Edits to a minibinder against Ephrin type-A receptor 2

The target was the fibronectin type-III domain of human Ephrin type-A receptor 2.

Target sequence: EPPKVRLEGRSTTSLSVSWSIPPPQQSRVWKYEVTYRKKGDSNSYNVRRTEGFSVTLDDLAPDTTYLVQVQALTQEGQGAGSKVHEFQTLSP

Starting binder sequence: GESPEELRRRAAELARRFLPLEEGEIPSLEELRRFARAVMARLAAEEDEGLDEAFYRAMRRRAEEMERIIEELERR

This is the structural model for those sequences.
């Protein structure tokens, strides 16, 4: 039931991420919330919201691992979040 | 009641609802305070269209509970 997240691509400063949930569950979702932050850095976090199934996270540091999680937003509140994924940008 | 360790664990669990944390990660009290402040600022800034009132109330209650736990830890 949590979104299944995949890394679609990356650059030195970006990560492209997509996700899926079973089709019967999609009608209950009004938006997805993608949260991410640098691994080991608790001073920052970022949020992107979309009605779609993918997002490109921009303005990232090169050669850096980010923790990424996707959560569905429904009328009942935040649904179960995906597992936390570690995705790394490319080295310059 | 609860020990300082149990309180920190509960606060981290609530923070996990808003931010990705590593498995087993329990932030320091200072880090939890920064998280709580950032979450409350986000909720205040995003009183916008698209999310219903019940959803915002539930999210706010969780953030406020996290702040209460942090304040208790700071008293010690």
């Amino acid at each position: 039931e949590p979104p299944k997240v995949r890394l679609e691509g990356r650059s030195t400063t970006s990560l492209s991420v997509s996700w899926s949930i079973p089709p019967p569950q999609q009608s209950r979702v009004w938006k997805y919330e993608v949260t991410y932050r640098k691994k080991g850095d608790s001073n920052s976090y970022n949020v992107r919201r979309t009605e779609g199934f993918s997002v490109t996270l921009d303005d990232l540091a090169p050669d850096t691992t980010y923790l990424v999680q996707v959560q569905a937003l429904t009328q009942e509140g935040q649904g179960a979040g995906s597992k936390v994924h570690e995705f790394q940008t490319l080295s310059p | 009641g609860e020990s300082p360790e149990e309180l920190r664990r509960r606060a981290a669990e609530l923070a996990r609802r808003f931010l990705p944390l590593e498995e087993g990660e329990i932030p320091s009290l200072e880090e939890l305070r920064r998280f709580a402040r950032a979450v409350m600022a986000r909720l205040a800034a995003e009183e916008d269209e698209g999310l219903d009132e019940a959803f915002y109330r539930a999210m706010r209650r969780r953030a406020e509970e996290m702040e209460r736990i942090i304040e208790e830890l700071e008293r010690r």

Every structure and outcome below was predicted by computer, and none was measured in a laboratory.

Round 1. The starting binder, which had no reliable placement from which to read contacts, received p.Arg34Asn/p.Phe55Tyr/p.Ala58Gln. Predicted binding was far stronger, and this design became the parent. In helix 2, Asn34 hydrogen-bonded to target Ser42 and lay against Asn43. In helix 3, Tyr55 hydrogen-bonded to target Glu33 and rested on Leu73, while binder Gln58 grazed the target's Glu76–Gln78 loop. The two hydrogen bonds may have fixed the binder's orientation, although the edits were not separated here.

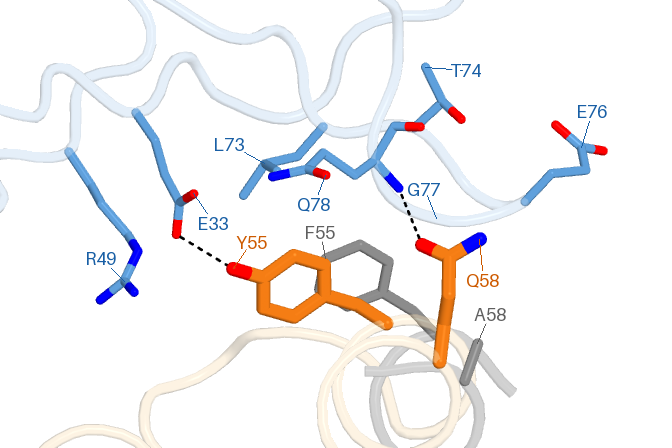
Edits p.Phe55Tyr/p.Ala58Gln near target Glu33, Leu73 and Gln78, with old side chains in gray, new ones in orange and target residues in blue. Here and below, any dashes link polar atoms that lie close in one sampled model; some don't hold up in repeat predictions, and the text doesn't count them.

Round 2. The edits p.Leu19Ala/p.Glu22Pro fell in the binder's first loop, where Leu19 had touched target Tyr45 and Glu22 had touched target Lys39 and Leu67. The variant was predicted to bind far worse and was dropped. Ala19 still met target Tyr45, but Pro22 kept only target Leu67. Less nonpolar surface against the tyrosine, loss of an acid beside the lysine, or a stiffer loop could each have contributed.

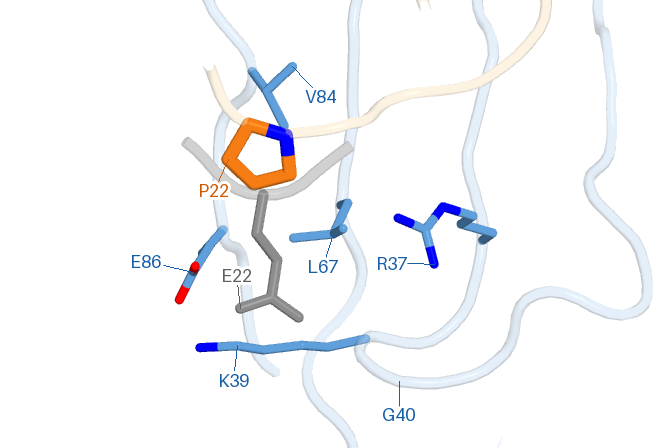
Edit p.Glu22Pro beside target Lys39, Leu67 and Glu86.

Round 3. Helix 2 received p.Val39Ile/p.Asp48Arg. Val39 had leaned on target Tyr45, and Asp48 had made no lasting target contact. Predicted binding was slightly stronger, and both edits were kept. Ile39 stayed on the tyrosine, Arg48 found no partner, and binder Arg42 picked up target Asn46. The extra carbon of isoleucine may have fitted the aromatic ring a little more closely.

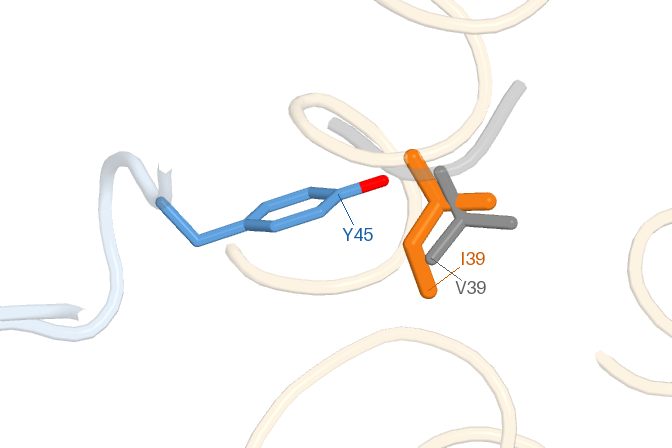
Edit p.Val39Ile beside target Tyr45.

Round 4. Next came p.Pro20Arg/p.Phe35Arg. Pro20, in the first loop, had nestled among target Thr35, Tyr36, Leu67 and Val84, with a backbone hydrogen bond to Arg37. Phe35, in helix 2, had covered target Arg37 and Ser42. Predicted binding was far weaker, so the parent stood. The variant could not be placed reliably. Both edits put a long cation where a nonpolar ring had adjoined target Arg37, which plausibly spoiled the fit and added repulsion.

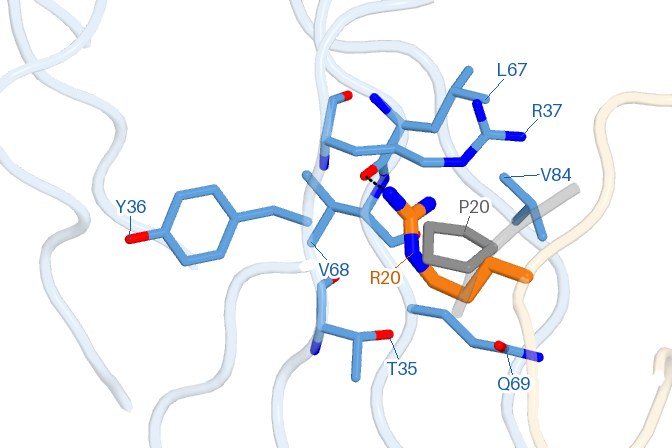
Edit p.Pro20Arg with target Thr35, Tyr36, Arg37, Leu67 and Val84.

Round 5. Three starting residues returned with p.Ile39Val/p.Arg48Asp/p.Tyr55Phe. Ile39 had touched target Tyr45, Arg48 had lacked a partner, and Tyr55 had engaged target Glu33 and Leu73. This design was predicted to bind far worse and was set aside. Phe55 lay against target Leu73, Gly77 and Gln78 but had no hydroxyl to offer Glu33. Only position 55 distinguished this sequence from the round 1 design, which trailed the parent just slightly, so the missing hydrogen bond probably explained most of the decline.

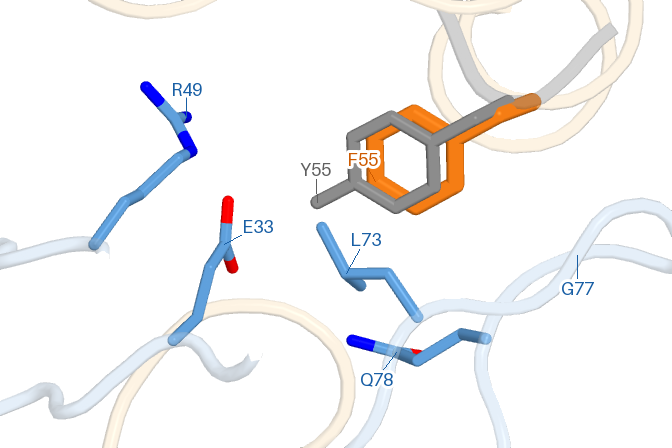
Edit p.Tyr55Phe among target Glu33, Leu73, Gly77 and Gln78.

Round 6. The edits were p.Arg8Phe/p.Pro20Arg/p.Leu51Val. Arg8 in helix 1 had made no persistent contact, Pro20 had occupied its site by target Thr35 and Leu67, and Leu51 in the binder's second loop had touched target Arg49. Much weaker binding was predicted, and none was retained. Again no dependable pose emerged. The edit shared with round 4 pointed toward position 20, without isolating it.

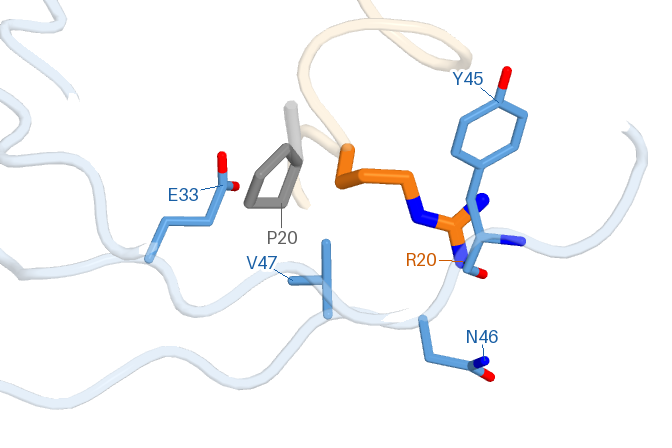
Edit p.Pro20Arg near target Glu33, Tyr45 and Val47, with the parent laid onto the variant's pose.

Round 7. With p.Ala15Ile/p.Leu51Phe, two nonpolar side chains grew. Ala15 in helix 1 had lacked a target partner, while Leu51 had rested on target Arg49. Predicted binding was essentially unchanged, and the parent remained. Ile15 made no steady contact, and Phe51 took over the contact with the arginine, suggesting that this site accepted extra bulk without rewarding it.

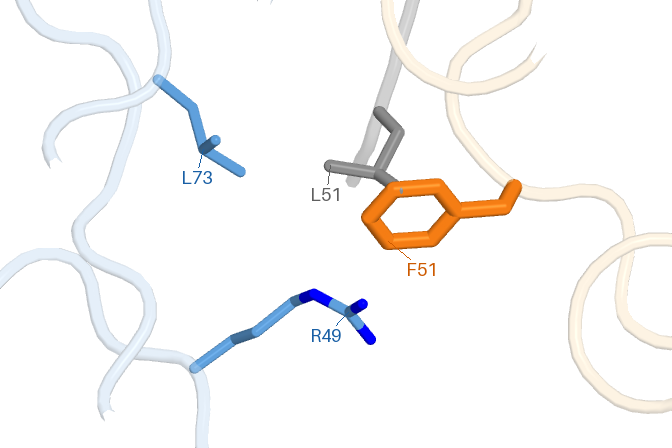
Edit p.Leu51Phe near target Arg49 and Leu73, with the parent superposed on the variant's pose.

Round 8. In helix 2, p.Ala38Leu/p.Ile39Val altered two neighbours that had both lain against target Tyr45. The variant was predicted to bind about as well as the parent and was not adopted. Leu38 reached across target Asn43, Ser44 and Tyr45, whereas Val39 only brushed the tyrosine. Added contact at one position may have offset reduced contact at the other.

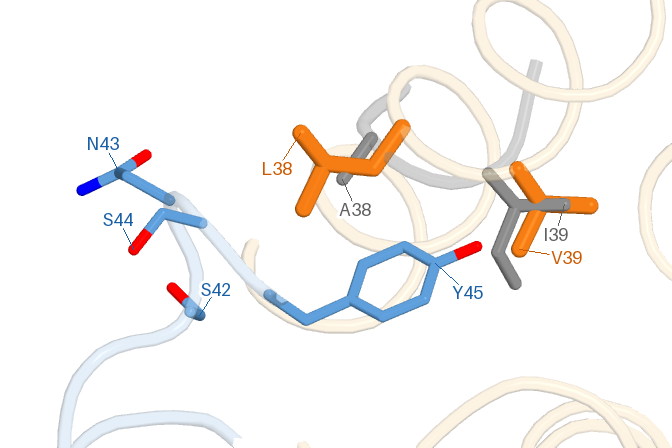
Edits p.Ala38Leu/p.Ile39Val beside target Asn43, Ser44 and Tyr45.

Round 9. This round combined p.Pro20Arg/p.Phe35Arg/p.Ala63Met. Pro20 and Phe35 had both contacted target Arg37, and Ala63 in helix 3 had made no regular contact. Predicted binding was much weaker, and the variant was discarded. Its placement was uncertain, as in round 4, so methionine apparently did not make up for the two arginines.

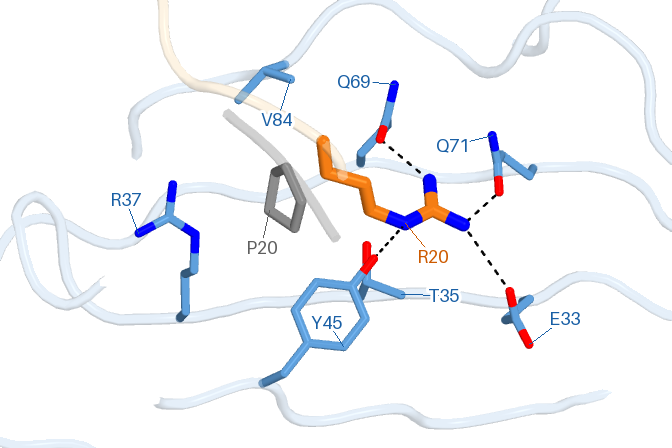
Edit p.Pro20Arg with target Thr35, Arg37, Tyr45 and Gln69.

Round 10. The second loop and helix 3 received p.Gly50Glu/p.Asp52Lys/p.Gln58Ser. Gly50 had skimmed target Trp30, binder Asp52 had rested on it, and Gln58 had hydrogen-bonded to the backbone of target Gln78. The design was predicted to bind far worse, leaving the parent in place. Glu50 grazed target Trp30 and Lys31, and binder Lys52 stayed on the tryptophan. Ser58 made no stable contact, and binder Arg62 lost its hydrogen bond to target Gln78. A looser hold on that glutamine, or loss of a flexible loop glycine, may have been responsible.

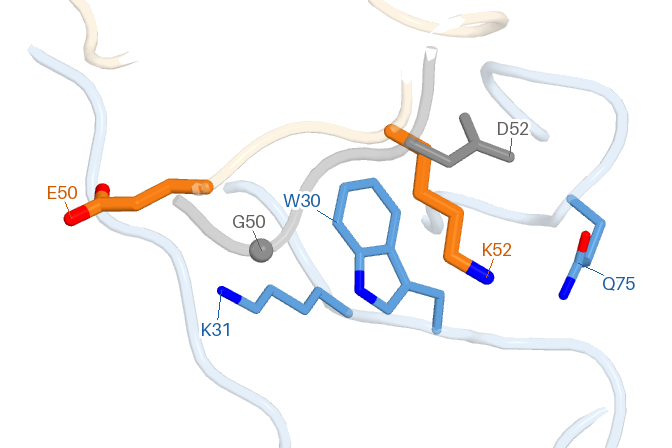
Edits p.Gly50Glu/p.Asp52Lys near target Trp30, Lys31 and Gln75.

Round 11. The edits p.Tyr56Met/p.Met59Lys/p.Arg60Glu all lay in helix 3. Of the old residues, only Met59 had steadily touched the target, at Gln78. The variant was predicted to bind slightly better and became the parent. Met56 and Glu60 had no partners, and Lys59 sat near the like charge of target Arg49. Binder Phe35 gained a backbone hydrogen bond with target Ser42, while Gln58 lost its bond to target Gln78. These contacts did not clearly explain the gain.

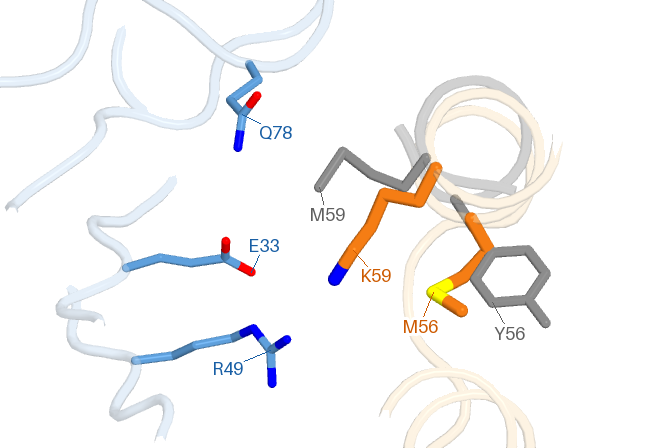
Edits p.Tyr56Met/p.Met59Lys near target Glu33, Arg49 and Gln78.

Round 12. Here the edits were p.Leu19Ala/p.Glu22Pro/p.Glu46Ala. Leu19 had touched target Tyr45, and Glu22 had met target Lys39 and Leu67, close to Glu86. Glu46 in helix 2 had formed a salt bridge with target Arg49, near the like-charged Glu33. Predicted binding was far weaker, and the edits were dropped. Ala19 and Pro22 behaved as in round 2, and Ala46 lost touch with the target. Because the loop pair had already caused a large decline, the cost of losing the salt bridge could not be judged.

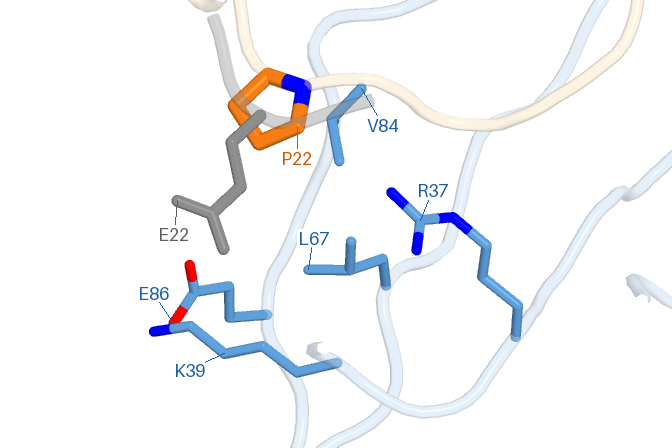
Edit p.Glu22Pro with target Lys39, Leu67, Val84 and Glu86.

Round 13. The parent received p.Asn34Ile/p.Glu46Arg/p.Gln58Asn. Asn34 had hydrogen-bonded to target Ser42, Glu46 had paired with target Arg49, and Gln58 had brushed the target's Glu76–Gln78 loop. Predicted to bind much worse, the variant was not kept. The pose shifted: Arg46 formed a salt bridge with target Glu33 and a hydrogen bond to Gln78, but binder Ile34 only grazed target Ser42 and Asn43, binder Asn58 lost contact, and Phe35 came away from target Arg37. The new pairing may have drawn helix 2 off its other contacts, and isoleucine could not replace the asparagine's hydrogen bond.

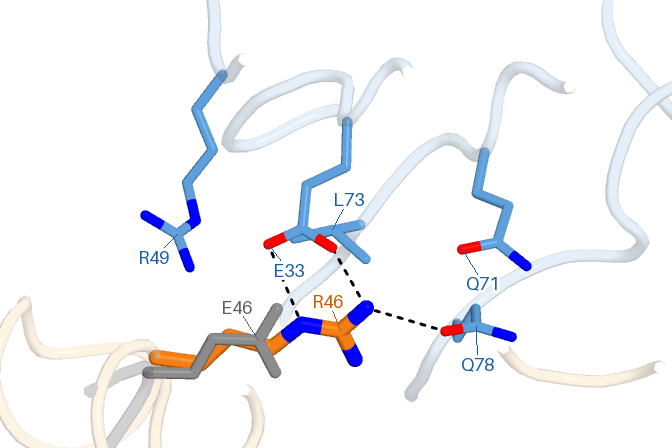
Edit p.Glu46Arg near target Glu33, Arg49 and Gln78, with the parent overlaid on the variant's pose.

Round 14. The edits p.Phe35Tyr/p.Leu51Glu/p.Asp52Met spanned helix 2 and the second loop. Phe35 had engaged target Arg37 and Ser42, Leu51 had lightly touched target Arg49, and Asp52 had rested on target Trp30. Far weaker binding was predicted, and the parent was retained. Tyr35 hydrogen-bonded to target Arg37, Glu51 paired with target Arg49, and Met52 spread over target Trp30, Thr74 and Gln75. However, the backbone bond to target Ser42 disappeared, as did the salt bridge from binder Glu49 to target Arg49. The new contacts may have displaced more useful ones.

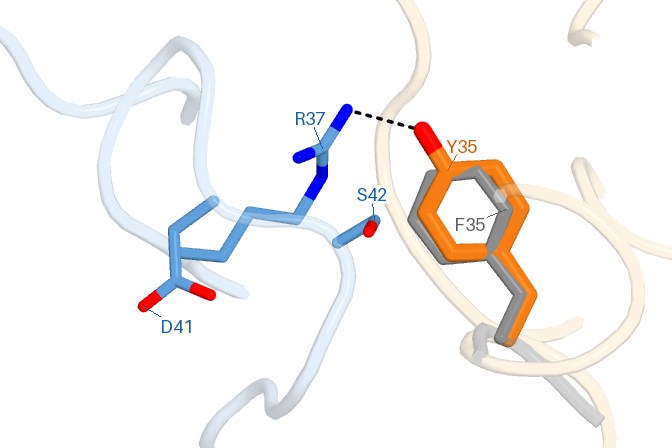
Edit p.Phe35Tyr beside target Arg37, Asp41 and Ser42.

Round 15. With p.Pro20Arg/p.Ile39Val/p.Tyr55Phe, the binder changed at residues that had contacted target Arg37, Tyr45 and Glu33, respectively. Predicted binding was far weaker, and the variant was rejected. As with every design carrying Arg20, no trustworthy pose was found. Removal of the Tyr55 hydroxyl probably added to the loss.

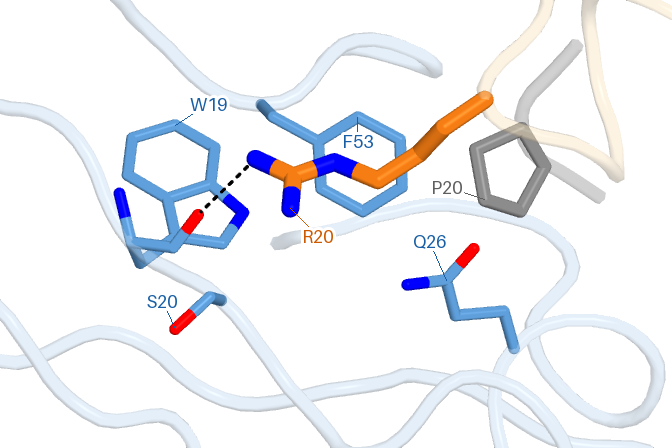
Edit p.Pro20Arg near target Trp19, Ser20, Gln26 and Phe53, with the parent laid onto the variant's pose.

The best design overall came from round 11 and was predicted to bind far better than the start. It carried p.Arg34Asn/p.Val39Ile/p.Asp48Arg/p.Phe55Tyr/p.Tyr56Met/p.Ala58Gln/p.Met59Lys/p.Arg60Glu.

Final sequence: GESPEELRRRAAELARRFLPLEEGEIPSLEELRNFARAIMARLAAEEREGLDEAYMRQKERRAEEMERIIEELERR

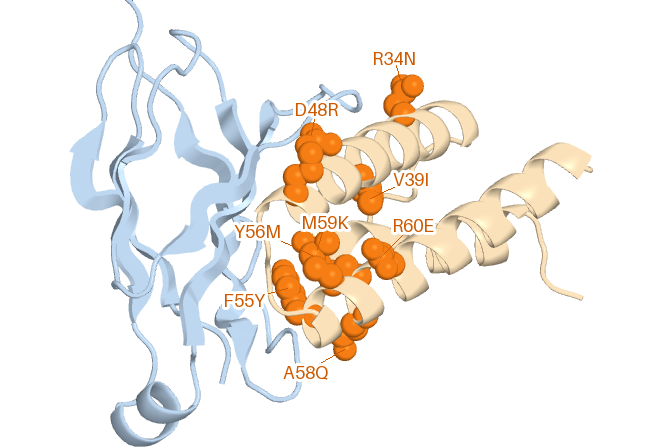
The final complex, with the target in pale blue, the binder in pale orange and side chains that differ from the start as orange spheres.

Against this target, the predictions most clearly favored tyrosine at binder position 55, with its ring on target Leu73 and its hydroxyl bonded to Glu33. On evidence from combined edits, they also favored a compact proline at 20 against the target's strands, phenylalanine at 35 over target Arg37, and a hydrogen-bonding asparagine at 34 for target Ser42. Nonpolar residues at 19, 38 and 39 gathered around target Tyr45, with some latitude in size at the latter two. Binder Glu46 and Glu49 paired with target Arg49, and binder Arg17 and Arg62 hydrogen-bonded to target Gln78. The predictions disfavored phenylalanine at 55, the pair p.Leu19Ala/p.Glu22Pro, and every combination with arginine at 20, 35 or 46. They generally favored preserving the existing polar contacts over trading them for new ones.